The target is a DUF7344 domain-containing protein from Natronoarchaeum.

Target sequence: MRSRENYATDAVFECLAESARRAVIEVLCDRTTATLDELADAVAEQGDTRGGPADRLVPELHHRHLPKLADAGLVEYDAEGGVVEATERTRAADVVAQSVEQCSLLSPDVDATGGEPVHLD

Starting minibinder sequence: SDEAEELAEKLEKILEEYFEEGDEDYDKFSLIVEAIILLFKYLRAGRMSRERFSNLLDDFEEKLGEENEPFKKIFEEMKEIVEEALKKAEAQ

All structures and effects described here come from computation, and none has been measured in an experiment.

The first round changes the binder's Glu5 to Ile, Tyr26 to Phe and Lys63 to Arg. Predicted binding is about the same, so the starting design remains the incumbent, the best design so far and the basis for the next round. Positions 5 and 26 make no lasting contact with the target. On binder helix 3, Arg63 lies against the target's Val95 and Gln98 but lacks the lysine's hydrogen bonds to Arg91 and Gln98.

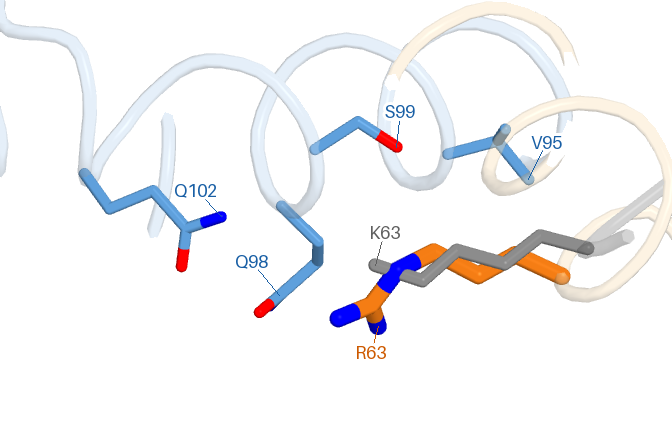
Lys63 to Arg near target Val95, Gln98, Ser99 and Gln102, with the old side chain gray, the new one orange and target residues blue. Only one of the repeated predictions is pictured each time, with dashes for its possible hydrogen bonds; the text follows the consensus of the predictions, so the two can differ.

Next come Ala35 to Thr, Lys41 to Arg and Glu67 to Val. Predicted binding is weaker, and the set is dropped. In the incumbent, Ala35 on helix 2 nestles against target Phe13 and Val96, the loop residue Glu67 forms a salt bridge with target Arg91, and Lys41 has no regular partner. The variant cannot be placed reliably on the target, so crowding at position 35 and loss of the charge pair are only possible causes.

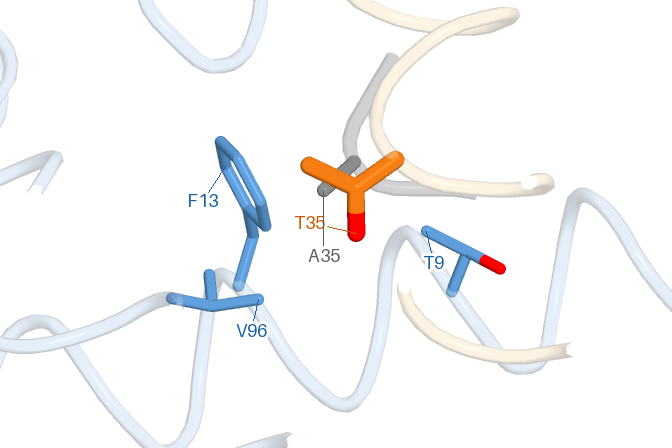
Ala35 to Thr, with target Thr9, Phe13 and Val96.

The third round tries Glu51 to Arg alone, and predicted binding hardly moves. Neither side chain engages the target from this spot on helix 3, which probably explains why even a charge reversal matters so little. The incumbent stays.

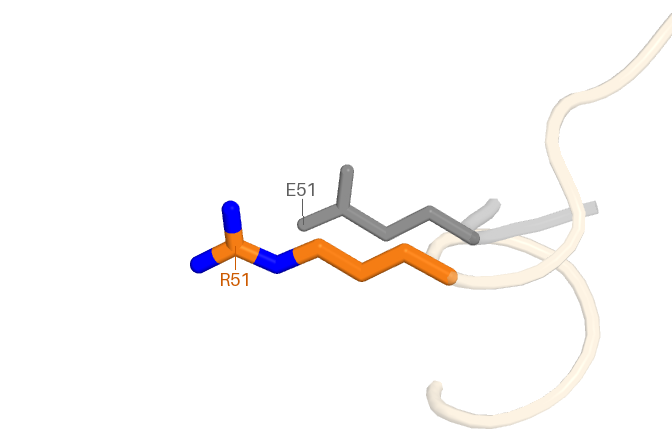
Glu51 to Arg, with no target residue near enough to draw.

Another charge reversal, Glu16 to Lys on helix 1, leaves predicted binding essentially unchanged and is not kept. This position holds no consistent contact with the target before or after.

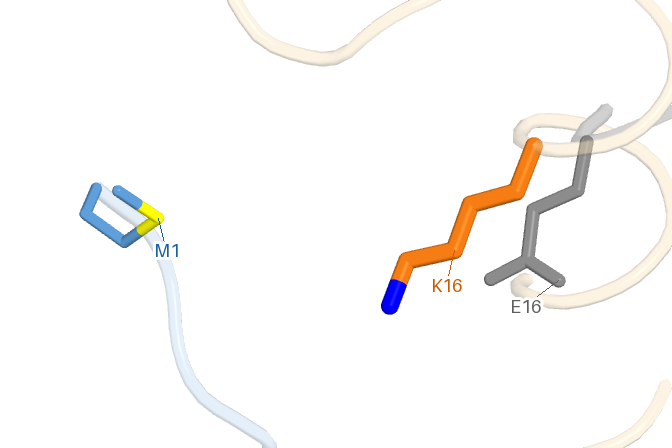
Glu16 to Lys, with target Met1.

Round five combines Glu16 to Trp, Leu31 to Phe and Glu34 to Thr. Predicted binding is much weaker, and the incumbent stands. On its helix 2, Leu31 rests against target Arg89, Ala92 and Ala93, while Glu34 touches target Thr9 and pairs with the charge of Arg89. Phenylalanine may be too bulky for that site, and threonine cannot form the salt bridge, but no dependable model of the complex emerges to check either idea.

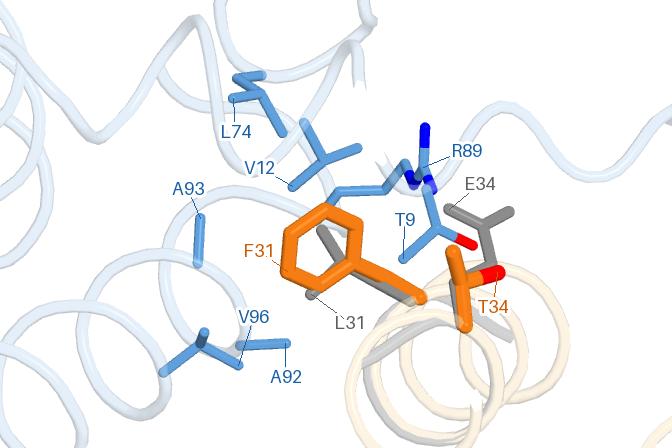
Leu31 to Phe and Glu34 to Thr, overlaid on the incumbent's pose near target Thr9, Val12, Arg89, Ala92 and Ala93.

With the single substitution Ala35 to Asn, predicted binding is weaker. Asparagine keeps the contact with target Val96, reaches Val95 and hydrogen bonds to Ser99, but leaves Phe13. The binder shifts, gaining some contacts elsewhere while its Leu31 and Glu34 lose their hold on target Arg89. A larger, polar group seems a poor fit where a methyl group meets a hydrophobic surface, even when it finds a hydrogen bond. Alanine is retained.

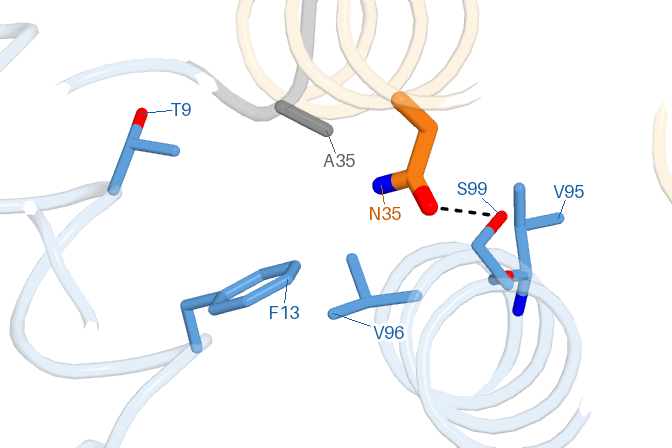
Ala35 to Asn, with target Phe13, Val95, Val96 and Ser99.

The seventh round makes four substitutions: Glu16 to Met, Ala35 to Tyr, Ala45 to Trp and Arg47 to Gln. The result is far weaker predicted binding, and all four are discarded. In the incumbent, positions 16 and 45 have no stable contacts, and the loop residue Arg47 leans on target Pro117. The variant's placement is uncertain. A tyrosine ring in the space of Ala35 is a plausible culprit, consistent with the threonine and asparagine results, though it is not tested alone.

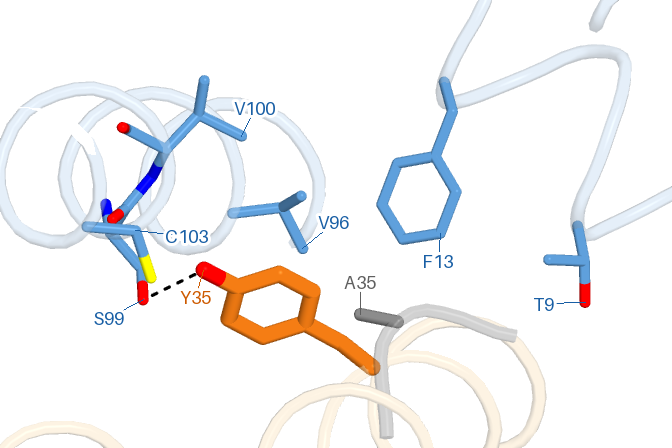
Ala35 to Tyr, with target Phe13, Val96, Ser99, Val100 and Cys103.

Round eight changes only Leu31 to Val. Predicted binding is stronger, and this design becomes the incumbent. Valine keeps the leucine's contacts with target Arg89, Ala92 and Ala93 and adds Val12. Nearby, binder Ser30 gains a hydrogen bond to Arg89, although binder Glu67 loses its salt bridge to target Arg91 and binder Lys28 ends up near that same positive charge. The shorter, branched side chain probably lets helix 2 seat more snugly against the target's two alanines.

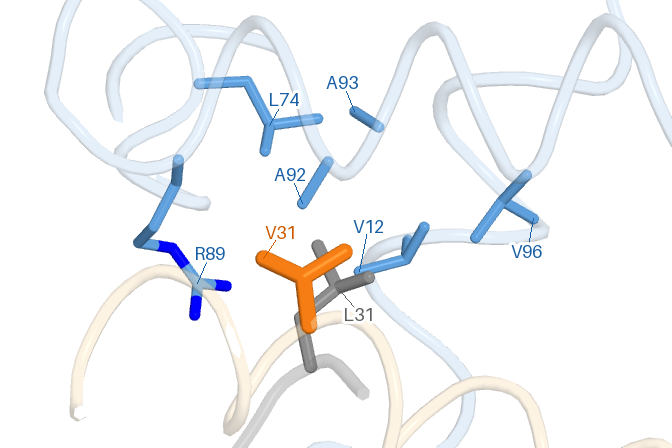
Leu31 to Val, with target Val12, Arg89, Ala92 and Ala93.

On that background, Ser1 to Gly, Lys28 to Arg and Phe60 to Leu give weaker predicted binding and are set aside. Position 1 has no regular target partner, and Arg28, still positive, only grazes target Glu88, Arg89 and Ala92. Leu60 on helix 3 meets target Val96 and Ser99 just as phenylalanine does, but the binder moves and its Leu64 loses target Ala92. The contacts do not single out a cause.

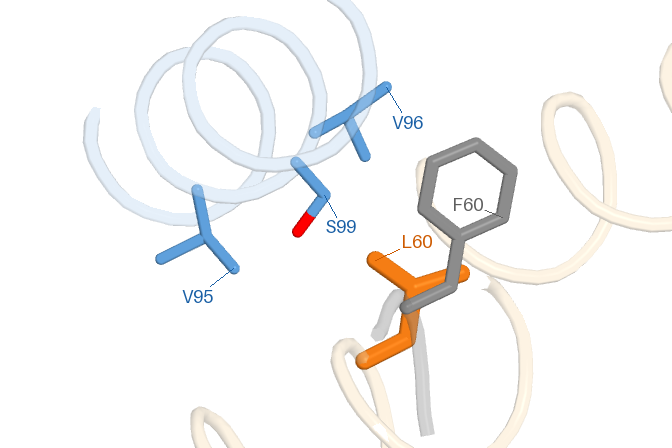
Phe60 to Leu, with target Val95, Val96 and Ser99.

The tenth round brings Glu5 to Leu, Glu9 to Gln, Lys41 to Tyr and Glu51 to Leu. Binding is predicted to be weaker, so the incumbent is kept. Lys41 on helix 2 brushes target Thr9 and Asp10, whereas tyrosine holds neither. Leu5 just reaches target Ser3, and positions 9 and 51 stay out of contact. Removing a positive charge near Asp10 may matter, but the binder also shifts, and such faint contacts explain little.

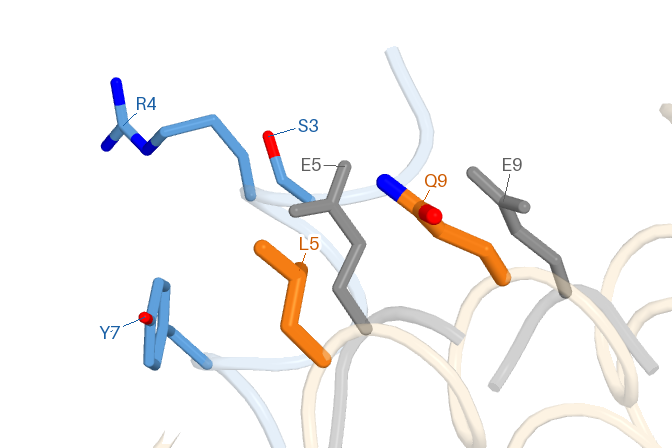
Glu5 to Leu and Glu9 to Gln, with target Ser3, Arg4 and Tyr7.

Arg52 to Met, on helix 3, makes no appreciable difference to predicted binding. Both residues lie against target Cys103, despite some movement of the binder. Methionine can presumably stand in for the hydrocarbon stem of arginine at this contact. The incumbent keeps its arginine.

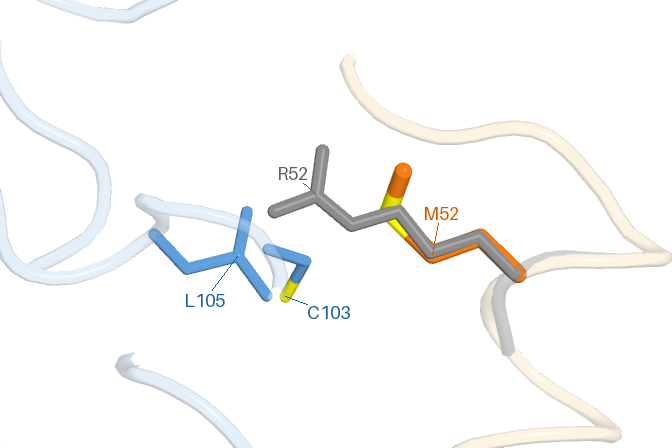
Arg52 to Met near target Cys103 and Leu105, with the old binder overlaid on the new pose.

Round twelve tests Ser1 to Gln, Asp2 to Gly, Met48 to Val and Lys63 to Ile. Predicted binding becomes much weaker, and none is adopted. In the incumbent, the first two residues do not engage the target, and Met48 merely skims target Val118 from a loop. Lys63 does more, lying along target Val95 and Gln98 and hydrogen bonding to Gln102. Isoleucine has neither its reach nor its polar tip, making it the leading suspect, though the variant yields no trustworthy arrangement to inspect.

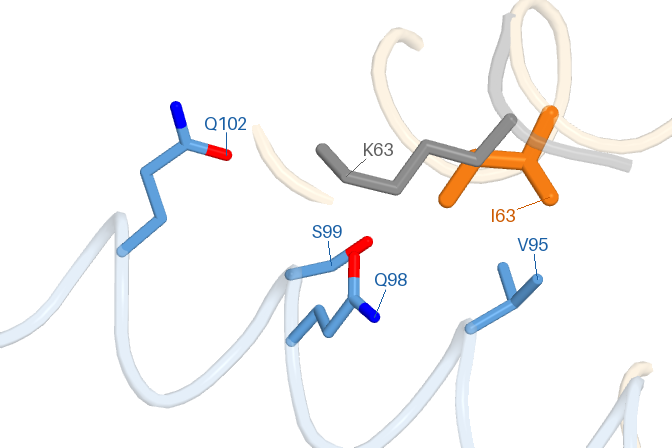
Lys63 to Ile, overlaid on the incumbent's pose near target Val95, Gln98, Ser99 and Gln102.

The next set is Ile37 to Val, Leu56 to Ile and Asp59 to Ser. It gives stronger predicted binding, and all three are carried forward. Val37 gives up a slight touch on target Thr9. On helix 3, Ile56 keeps target Val100 and Cys103 but leaves Ser99, while Ser59 preserves the aspartate's hydrogen bond to Ser99 without its charge. The binder repositions, so that its Glu34 hydrogen bonds to the backbone of target Ala11 and Val12 and its Lys28 moves away from target Arg91. Since the substituted residues gain no partners, the benefit may lie in this overall reseating.

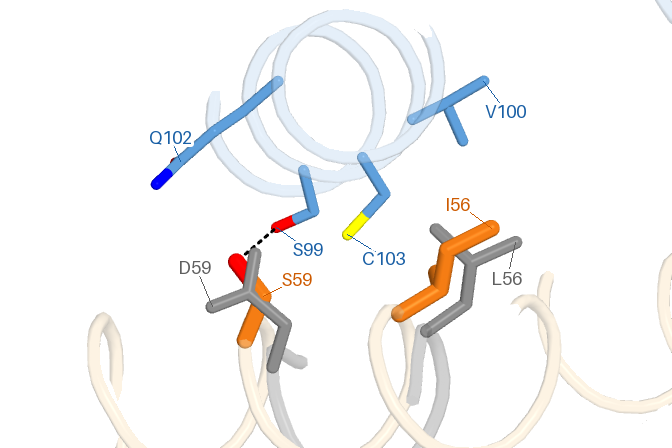
Leu56 to Ile and Asp59 to Ser, with target Ser99, Val100, Gln102 and Cys103.

Round fourteen introduces Lys28 to Asp, Leu38 to Gly and Lys63 to Arg. Predicted binding is stronger again, making this the incumbent. Asp28 on helix 2 forms a salt bridge with target Arg91, a charge that lysine would repel, and sits against Ala92. Gly38 gives up most of the leucine's contact with target Phe13, but binder Tyr42 now meets that ring, and binder Lys41 settles on target Asp10. Arg63 keeps the lysine's partners. The new charge pair is an appealing explanation, although its effect cannot be separated from the rest.

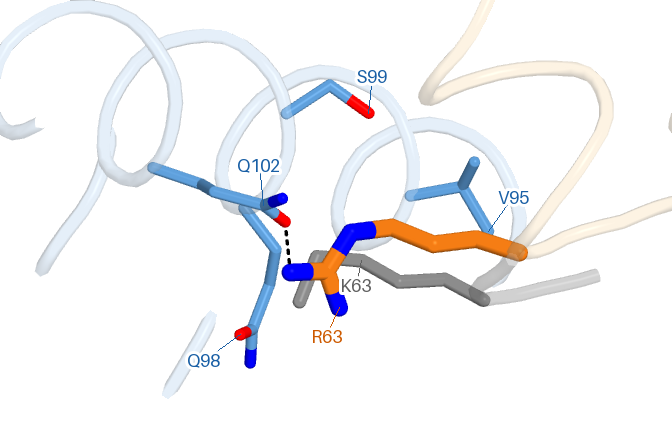
Lys63 to Arg, with target Val95, Gln98, Ser99 and Gln102.

Together, Asp27 to His, Val31 to Thr, Glu34 to Ser and Glu51 to Ile leave predicted binding about level, and the incumbent holds. In a shifted pose, His27 makes fuller contact with target Glu88, and Thr31 keeps target Val12 and Ala92 while hydrogen bonding to Arg89. Ser34 trades the salt bridge with Arg89 for hydrogen bonds to the backbone of target Thr9 and Val12. Position 51 remains uninvolved. The gains and losses appear to cancel.

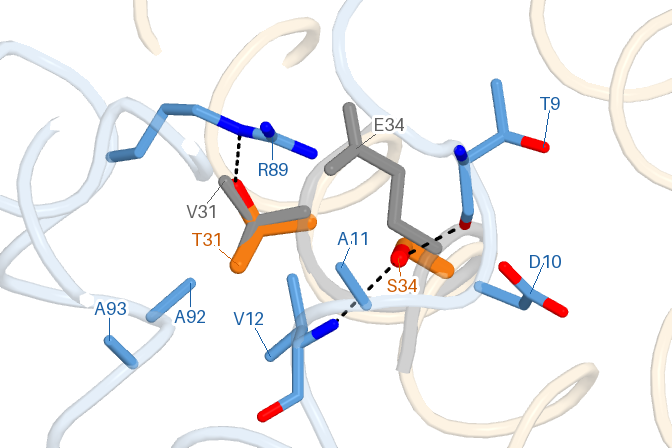
Glu34 to Ser and Val31 to Thr, with target Thr9, Val12, Arg89 and Ala92.

The sixteenth round changes Ala8 to Tyr, Glu51 to Arg, Phe60 to Ile and Leu64 to Met. Binding is predicted to be stronger, and the variant takes over as incumbent. Tyr8 extends from helix 1 to target Arg4 and Thr9, where alanine has no lasting contact. On helix 3, Ile60 stays against target Val96 and makes a backbone hydrogen bond to Ser99, while Met64 rests on Val95, which leucine only grazes and binder Arg63 now releases. Arg51 just brushes target Asp111. Added packing at positions 8 and 64 may be responsible, but no substitution is isolated here.

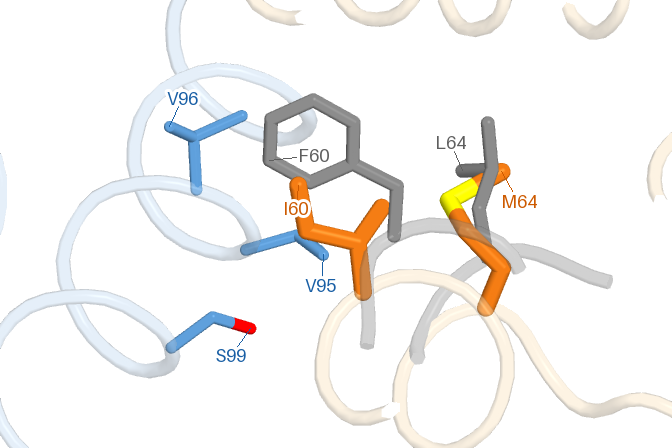
Phe60 to Ile and Leu64 to Met, with target Val95, Val96 and Ser99.

Arg50 to Met follows, with predicted binding much as before, so the arginine stays. Neither residue holds the target from this helix 3 position. Elsewhere, binder Arg63 regains target Val95 and binder Arg52 loses its salt bridge to target Asp109, with no evident net effect.

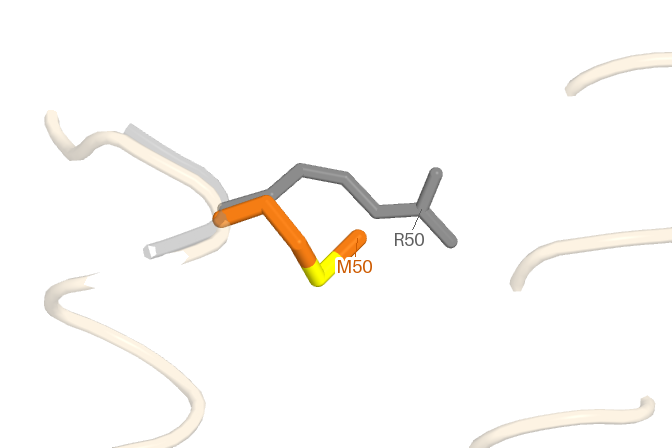
Arg50 to Met, with no target residue close enough to show.

Round eighteen tries Tyr8 to Trp, Glu21 to Ile and Ile60 to Gln. Predicted binding is far weaker, and the set is rejected. In the incumbent, Tyr8 lies on target Arg4 and Thr9, the loop residue Glu21 skims target Met1, and Ile60 covers target Val96. Burying a polar amide against that valine could be costly, and tryptophan may not fit where tyrosine does. Both remain inferences, because the variant cannot be positioned with confidence.

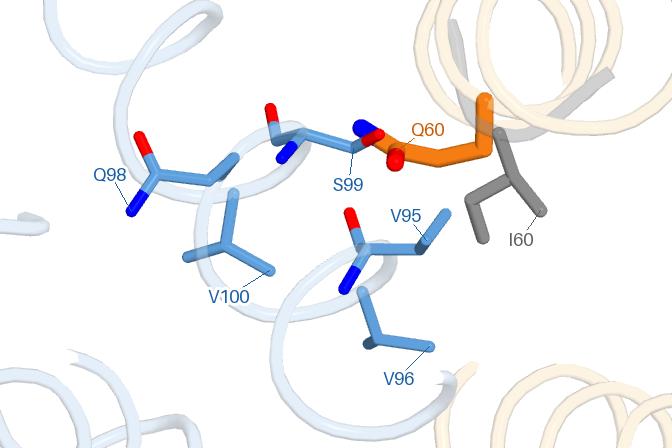
Ile60 to Gln, overlaid on the incumbent's pose near target Val95, Val96, Ser99 and Val100.

The best design overall is the one from round sixteen, which also carries the substitutions of rounds eight, thirteen and fourteen. Its predicted binding is much stronger than the starting design's, and its interface is modelled with confidence.

Final sequence: SDEAEELYEKLEKILEEYFEEGDEDYDDFSVIVEAIVGLFKYLRAGRMSRRRFSNILDSIEERMGEENEPFKKIFEEMKEIVEEALKKAEAQ

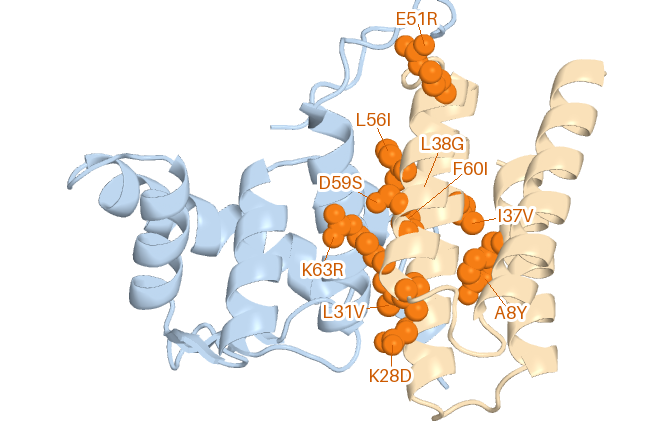
The whole final complex, with the target pale blue, the binder pale orange and side chains that differ from the start as orange spheres.

Against this target, the predictions favor a hydrophobic core presented by binder helices 2 and 3. It has a compact residue at position 31 against target Val12, Arg89 and Ala92, alanine at 35 and isoleucine at 60 against Val96, isoleucine at 56 against Val100 and Cys103, and methionine at 64 against Val95. Binder Leu39, Tyr42 and Met48 gather on target Phe13, with glycine at neighboring position 38, and binder Tyr8 extends the interface to target Arg4 and Thr9.

Around that core, the favored design matches charges: binder Asp28 with target Arg91, Glu34 with Arg89, Lys41 with Asp10 and Arg52 with Asp109, although the pairs at 34 and 52 appear replaceable. A small hydrogen-bonding residue at 59 and a long, polar-tipped one at 63 suit the target's Gln98, Ser99 and Gln102.

The predictions disfavor enlarging binder Ala35. More tentatively, since these substitutions are only seen in combination, they also argue against an aromatic ring at 31, a polar side chain at 60 and a short hydrophobic one at 63. Lone substitutions at positions that do not engage the target, such as 16 and 50, offer little predicted gain.